# Editing a two-helix minibinder against the GTPase HflX

This site on the GTPase HflX from Synergistota mixes hydrophobic side chains with acidic and basic ones across a mostly helical surface. A binder has to cover the nonpolar patches while leaving the neighbouring charges a partner or access to water. The starting design is a 64-residue minibinder with two helices. All structures here are computed, and every gain, loss or neutral effect is an estimate rather than a measurement.

Target sequence: MTTPRRAVLASLVPEGDPALLELEALLGNLGYEVAGTVFQKRAAPDPSGFLGQGKAEEIRLFAQAQGARILVVEGELSPTQRRILGERTKLEVWDRPYLIMKIFEARAVTAEAKWQVQLAAYRYEIPFLKGLGRQMSRPGGGIGTRGPGETEFERHRRKIERRIGAIEEKLREVRRRRKERRERRRKEGRRLVALVGYTNSGKTTLLRRLSGDPKVQGADRLFATLDTTSRSVLLPSGQRVLFTDTVGFIRRLPPQLVAAFRATLEETRDADLILVVLDGADPQVEAHYEVVLETLEALEAAQVPRVVLLNKADLSAAEASEDCLSLLRARGERIVSGSASTGEGLEALLEAVENRLDEPRGGPPEPGGEEGGIPACSPA

Starting binder: SEEEKELIKEFNEHLDIFFDEWDEKFSDDDDDYDDDDEWNDFKRFKSILDYYRERFAEVRQKQQ

In silico complex, binder last:
Amino acid sequence: MTTPRRAVLASLVPEGDPALLELEALLGNLGYEVAGTVFQKRAAPDPSGFLGQGKAEEIRLFAQAQGARILVVEGELSPTQRRILGERTKLEVWDRPYLIMKIFEARAVTAEAKWQVQLAAYRYEIPFLKGLGRQMSRPGGGIGTRGPGETEFERHRRKIERRIGAIEEKLREVRRRRKERRERRRKEGRRLVALVGYTNSGKTTLLRRLSGDPKVQGADRLFATLDTTSRSVLLPSGQRVLFTDTVGFIRRLPPQLVAAFRATLEETRDADLILVVLDGADPQVEAHYEVVLETLEALEAAQVPRVVLLNKADLSAAEASEDCLSLLRARGERIVSGSASTGEGLEALLEAVENRLDEPRGGPPEPGGEEGGIPACSPA
Amino acid sequence: SEEEKELIKEFNEHLDIFFDEWDEKFSDDDDDYDDDDEWNDFKRFKSILDYYRERFAEVRQKQQ
Repeated sequence: MTTPRRAVLASLVPEGDPALLELEALLGNLGYEVAGTVFQKRAAPDPSGFLGQGKAEEIRLFAQAQGARILVVEGELSPTQRRILGERTKLEVWDRPYLIMKIFEARAVTAEAKWQVQLAAYRYEIPFLKGLGRQMSRPGGGIGTRGPGETEFERHRRKIERRIGAIEEKLREVRRRRKERRERRRKEGRRLVALVGYTNSGKTTLLRRLSGDPKVQGADRLFATLDTTSRSVLLPSGQRVLFTDTVGFIRRLPPQLVAAFRATLEETRDADLILVVLDGADPQVEAHYEVVLETLEALEAAQVPRVVLLNKADLSAAEASEDCLSLLRARGERIVSGSASTGEGLEALLEAVENRLDEPRGGPPEPGGEEGGIPACSPA
Repeated sequence: SEEEKELIKEFNEHLDIFFDEWDEKFSDDDDDYDDDDEWNDFKRFKSILDYYRERFAEVRQKQQ
């Protein structure tokens, strides 16, 4: 490959917005060059074409001048919006869910991760195939009459659904094996700490450092690891506890991926302690913490005891970190500051983890009244 | 357009061939079909979709 492929970005949010910067980082992770970004300030996406028609024409001309063949939008497109925007810009159109799915495709290594990606991707693609079927079908003489295009779509859809069924069976077996391992762990009295955090927060680096295992690999890129990695970690008392790294969280993860990875993420609910890793150097750390909490609530893991590592304390920006510390204190979180890369603060972290594990029962105190429950998941 | 209709027909024929080949590999008698084969077939499926997405964009570009 001699020249990187070029893409144009389109955004309803302003230049410098963290979501747009994340989108640029996702594209860079796939080897695409951003030729430029076109902005349209709108309160909400246009229901038909996502962007105004004049802005779509501006994008077409800009992309032509830059030799870009792909338009990537910050946001989620309906099948109608994707089609209309493609017609107006004359470009292949990607949205944020599609981009994240392509990254997951590039990162999947184990059979389990590959099956999860396949499941999500198949479900993402079905609406595309259905759109083509409707284009070929013409109601000729009656209401509800199906044309040849709808028949071909239904045949392809059924073949895809058979593949989905086969993958779901494989994933059910994975869930059974994971359940058996969890039950064995409990009978043996082994404790489990689940590492959770926003993508690129330093979870894998932390695991490598705490376990002393150089084979635990981390990288400074988004979703460097999709597979769970577990390692034994020695606590200050001499007790060995299992630490498990999980897939990183990101705002607005595609629903298809959330559903596909649910079984792996639900093991977090069964942990004896959750270690939340936050990037203290990231100005978005407060927003990332909120995403982590929402995800833990959706996984029914909010009641599991927690310790929070404010990672990269050696690099943290004072104002963003102070706002995050105020939020964490208001929530009653157990906070340790430290650095996975330098080792600073990690002895204190392991002491906090061990102390929290030795406490009876999990979680922060619930508000007064009745026993605490996990709130319902955010509506879709 | 007539070009888009022909492209849709071509796409459906390509998928028919692909799924027929895939079904043969997935038969009960194929002991050699493993998880790596399944992942490679998935990637081929995605390549077919990507190719036609690009072709649809090209056809629309010609219709300026």

Each round edits the best design so far, and edits always refer to binder residues.

## Round 1: F45M+R53Y+R60K

The predicted effect of F45M+R53Y+R60K is strongly negative, so the starting design stays. Originally, binder F45 rests on target Y122, binder R53 pairs with target E125, and binder R60 lies against target E87 and K90. The variant cannot be placed reliably, so the loss of a ring or a salt bridge is only a possible cause.

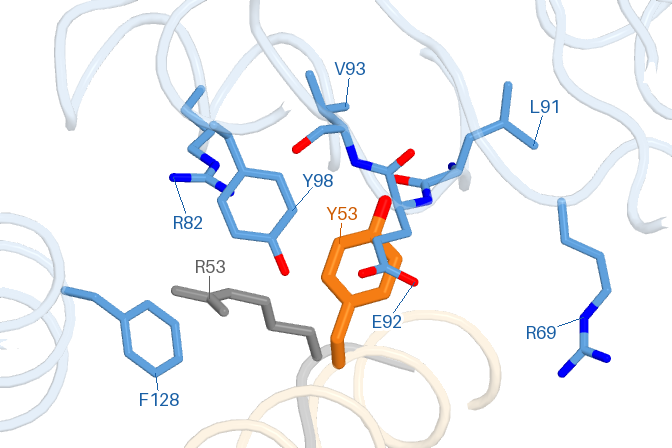
R53Y overlaid on the earlier pose near target E92, Y98 and F128, with the old side chain gray, the new one orange and target residues blue. Only one of the repeated predictions is pictured each time, with dashes for its possible hydrogen bonds; the text goes by what most predictions agree on, which may be fewer bonds.

## Round 2: N12F+D16S+R53K

N12F+D16S+R53K is predicted to strengthen binding, and all three edits carry forward. Binder N12 touches target E152 and H156, hydrogen-bonding to the former. Phenylalanine gives up that bond but also reaches target L132, G133 and M136, plausibly burying a hydrophobic patch. Binder S16 trades a salt bridge with target R155 for a hydrogen bond and removes a negative charge beside target E152. Binder K53 keeps the pairing with target E125 without arginine's close approach to target R82. The individual contributions are not separated.

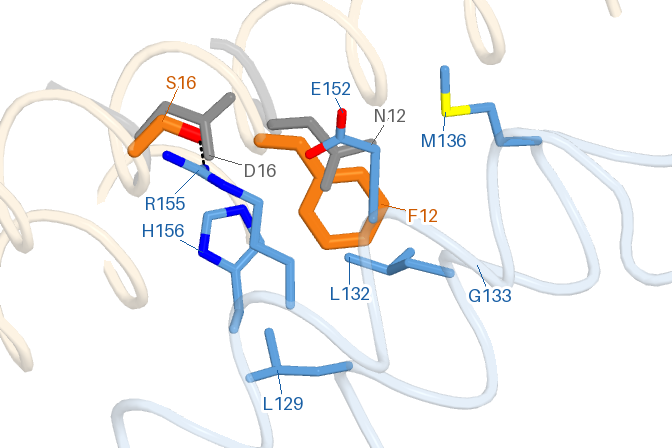
N12F and D16S with target L132, M136, E152, R155 and H156.

## Round 3: F12R+F45Y+L49R

F12R+F45Y+L49R is computed to be highly unfavorable and is discarded. Binder R12 touches target E152 and F153 but leaves L132, G133 and M136, probably sacrificing nonpolar burial. Binder Y45 and R49 both engage target E125, while binder K53 switches its salt bridge to target E92. These polar contacts may largely replace an existing one.

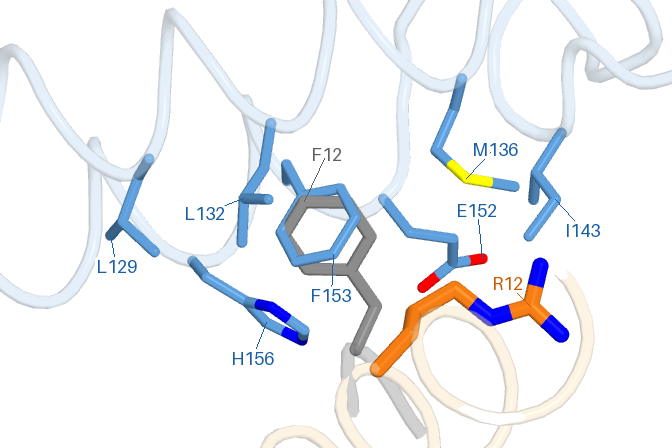
F12R among target L132, M136, E152 and F153.

## Round 4: I8Y+K9H+S16T+W39Y

For I8Y+K9H+S16T+W39Y the predicted effect is negative, and the edits are dropped. Binder Y39 gains a hydrogen bond to the backbone of target E105 but loses tryptophan's contacts with target A108 and V117. Binder Y8 lacks the contact with target Q135, binder H9 and F12 no longer reach target M136, and binder T16 loses the bond to target R155. Thinner packing on both helices may be responsible.

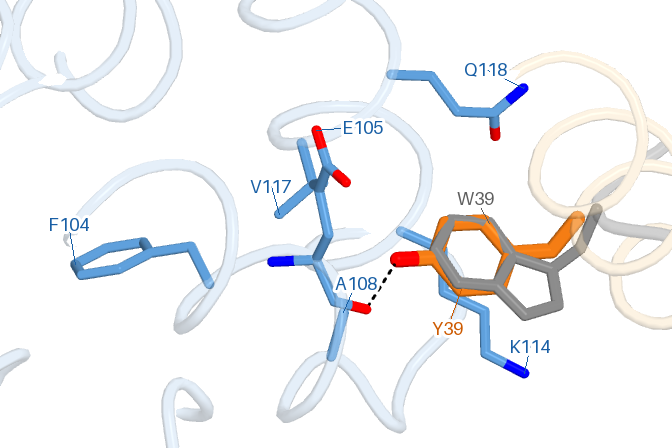
W39Y with target E105, A108, K114, V117 and Q118.

## Round 5: F11L+S16D+E24K

F11L+S16D+E24K is computed to be about neutral, leaving the best design so far unchanged. Binder L11 only grazes target L129 and L132, where phenylalanine makes fuller contact. Binder D16 regains its salt bridge with target R155, along with its closeness to acidic target E152, and these effects may cancel. Binder position 24 has no lasting contact either way.

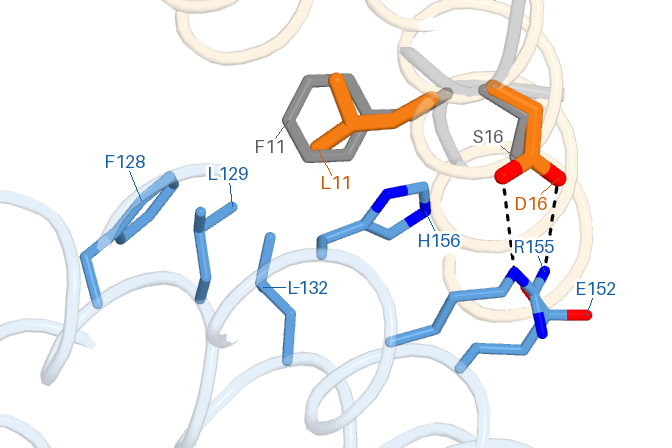
S16D and F11L with target L129, L132, E152 and R155.

## Round 6: S16Q+D20E+E38Y

Binding is predicted to weaken sharply with S16Q+D20E+E38Y, which is set aside. Beforehand, binder S16 hydrogen-bonds to target R155 and H156, and binder D20 and E38 pair with target K159 and K170, respectively. Tyrosine cannot replace the charge of binder E38, but with no dependable pose the cause remains open.

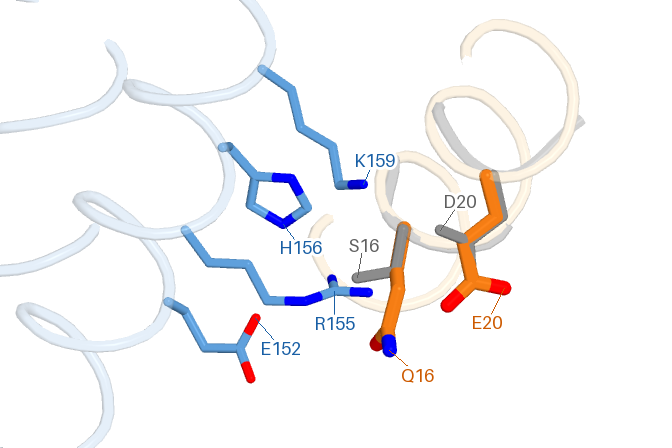
S16Q and D20E superimposed on the earlier pose, beside target R155, H156 and K159.

## Round 7: E4D+F12E+S16T+F42I

E4D+F12E+S16T+F42I has a large negative predicted effect and is not kept. Its binding geometry is uncertain. Replacing binder F12 with glutamate would put an acid beside target E152 and the hydrophobic patch, while isoleucine may fit poorly where binder F42 meets target Q118, A121 and Y122.

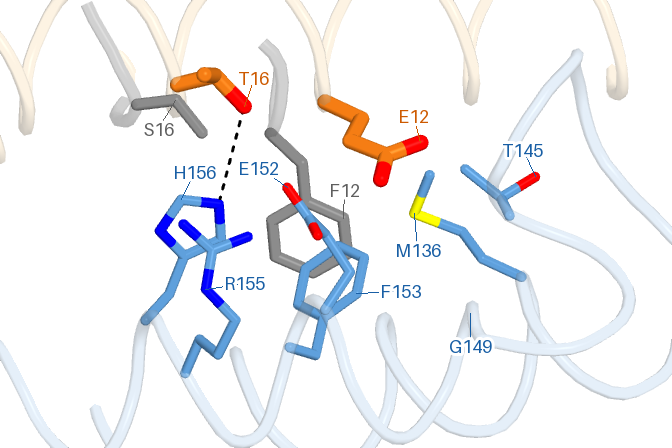
F12E and S16T with target M136, E152, R155 and H156.

## Round 8: D20W+F45M+L49Y+R60W

D20W+F45M+L49Y+R60W is computed to be very unfavorable and is rejected. It removes the acid that pairs with target K159 and the ring lying against target Y122 and I160. It also puts bulky aromatics at positions facing target E125, E87 and K90. Any of these could matter, as no trustworthy pose emerges.

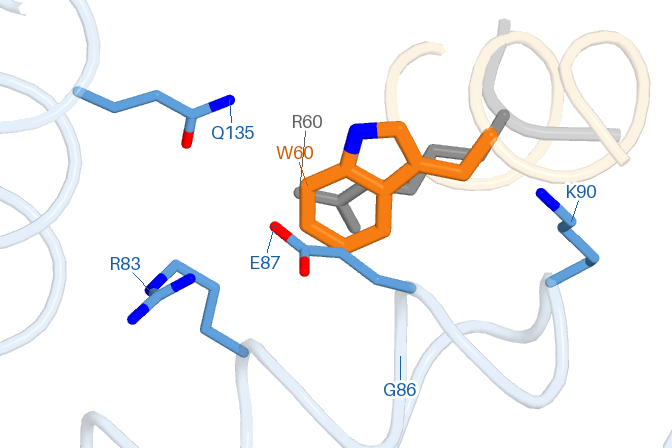
R60W laid onto the earlier pose, near target G86, E87 and K90.

## Round 9: I8L+F12S+S16D

I8L+F12S+S16D is predicted to weaken binding and goes no further. Binder S12 hydrogen-bonds to target E152 but gives up the ring's contacts with target L132, G133 and M136, and binder L8 loses target Q135. Because S16D also appears in a neutral round, lost packing seems the likelier explanation.

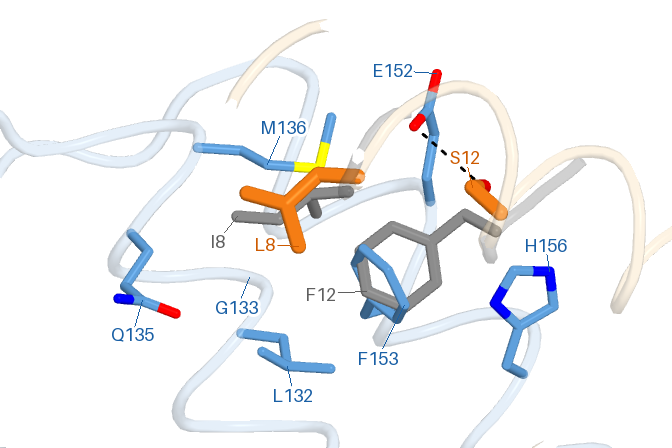
F12S and I8L with target L132, Q135, M136 and E152.

## Round 10: F11W+F12G+D23I+R60K

The predicted effect of F11W+F12G+D23I+R60K is strongly negative, and none of it is retained. Glycine removes the ring of binder F12 and tends to destabilize helices. Isoleucine cannot form the salt bridges of binder D23 with target K159, R162 and R163. Both are plausible costs, though the variant has no reliable placement.

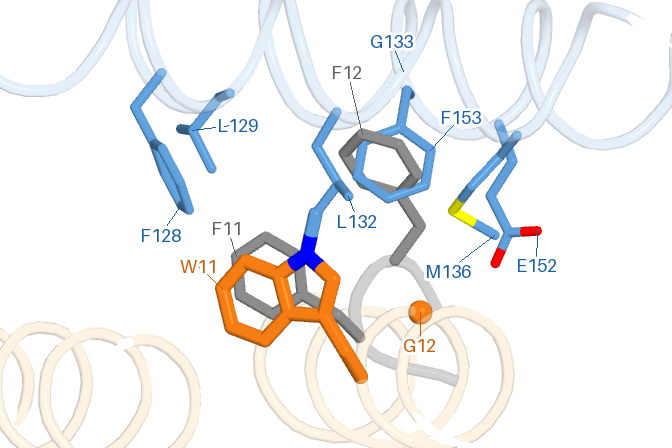
F12G and F11W with target L129, L132, G133 and M136.

## Round 11: F42Y+A57P+E58N+Q63L

F42Y+A57P+E58N+Q63L is computed to be unfavorable and is dropped. Binder Y42 preserves the ring's packing and adds a hydrogen bond to target E105. However, binder N58 loses the salt bridge to target R69, and binder P57, though still touching target L91, may distort its helix. These costs could outweigh the new bond.

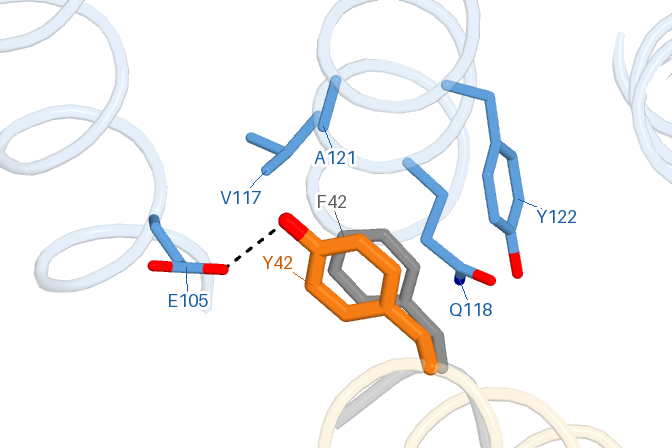
F42Y with target E105, Q118, A121 and Y122.

## Round 12: I8L+F45L+K46R

I8L+F45L+K46R is predicted to weaken binding greatly and is discarded. Before editing, binder I8 sits against target L132, Q135 and M136, binder F45 against target Y122 and I160, and binder K46 pairs with target E105 and E125. The edits preserve hydrophobicity or charge, which suggests that shape matters, but the modelled pose is too uncertain to show how.

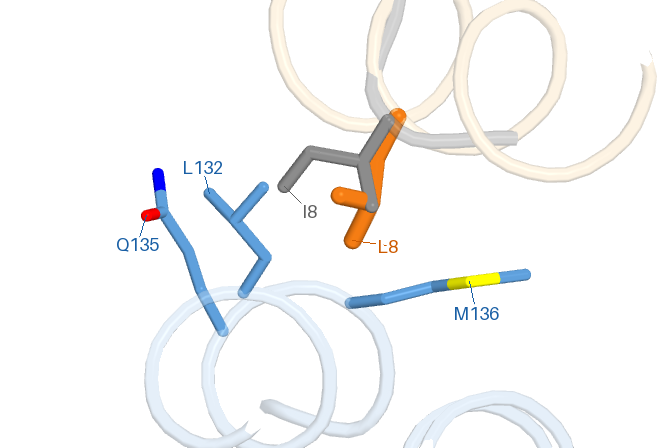
I8L overlaid on the earlier pose, beside target L132, Q135 and M136.

## Round 13: K9R+F11Y+W39Y

With K9R+F11Y+W39Y the predicted effect is heavily negative, so the best design so far stands. Binder Y39 again bonds to the backbone of target E105 while losing target A108 and V117. Binder R9 touches target I143 instead of M136, and binder Y11 stays on target L129 and L132. These modest shifts do not explain the size of the decline.

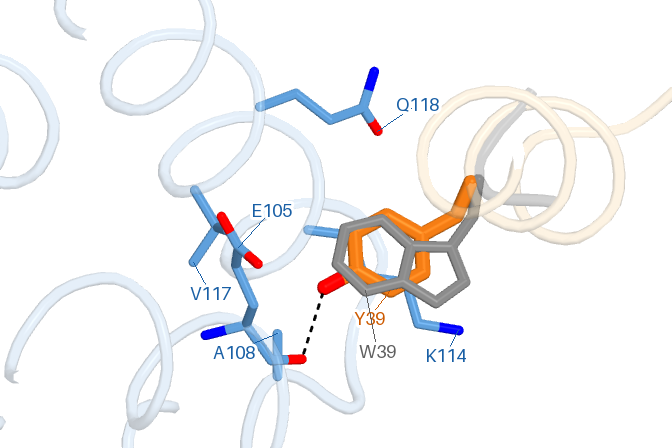
W39Y beside target E105, A108, V117 and Q118.

## Round 14: E4I+W22T+S27D+K46R

E4I+W22T+S27D+K46R is computed to be favorable, and all four edits are kept. Binder T22 exchanges tryptophan's packing against target Y122 and R163 for a hydrogen bond to that arginine. Binder D27 forms a salt bridge with target R162, which serine only brushes. Polar partners may suit this basic stretch, although binder D20 loses its pairing with target K159.

Binder R46 keeps the bridges to target E105 and E125 but approaches positively charged target K102, while binder I4 stays peripheral. No single edit can be credited.

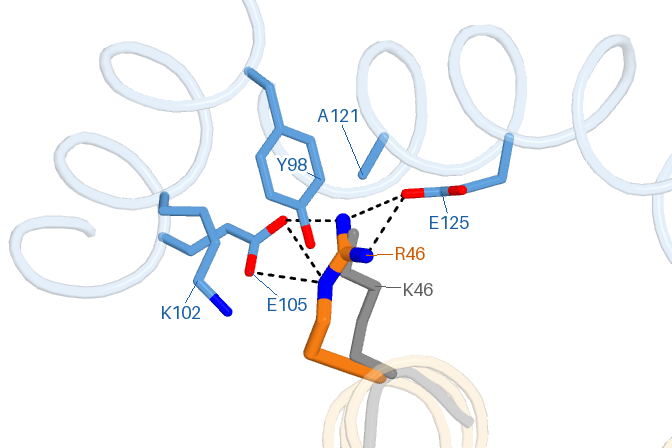
K46R with target K102, E105 and E125.

## The design with E4I+N12F+D16S+W22T+S27D+K46R+R53K

The best design overall combines rounds 2 and 14. It is computed to be far more favorable than the start, and its interface is predicted with confidence.

Final binder: SEEIKELIKEFFEHLSIFFDETDEKFDDDDDDYDDDDEWNDFKRFRSILDYYKERFAEVRQKQQ

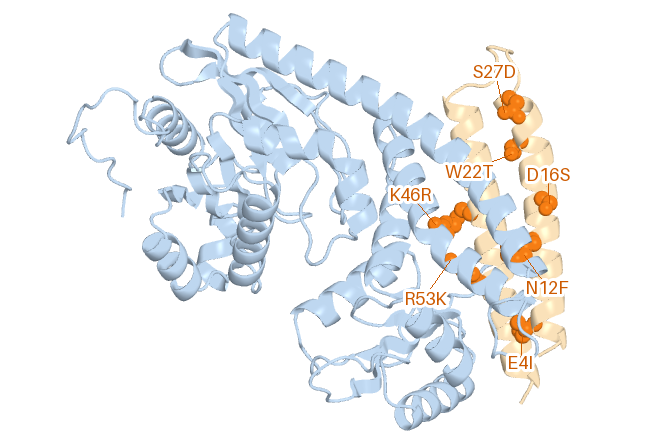
The whole final complex, with the target pale blue, the binder pale orange and side chains that differ from the start as orange spheres.

On the first helix, the predictions favor hydrophobic binder residues I8, F11 and F12 over the patch formed by target L129, L132 and M136. Every set that replaces binder F12 with a charged or small residue fares worse, though always alongside other edits. Nearby, binder position 16 appears to accept serine or aspartate. Further along, binder T22, D23 and D27 supply a hydroxyl and acids for the basic stretch of target K159, R162 and R163.

On the second helix, the predictions favor aromatics: binder W39 against target V117 and Q118, and binder F42 and F45 around target Y122. Complementary charges flank them, with binder R46 and K53 facing target E125, and binder E38, D50 and E58 meeting target K170, K102 and R69, respectively.

The computed results argue against sets that shrink binder W39, replace binder F45, exchange paired acids for uncharged residues or put proline in a helix. An added hydrogen bond does not reliably offset lost packing in these models.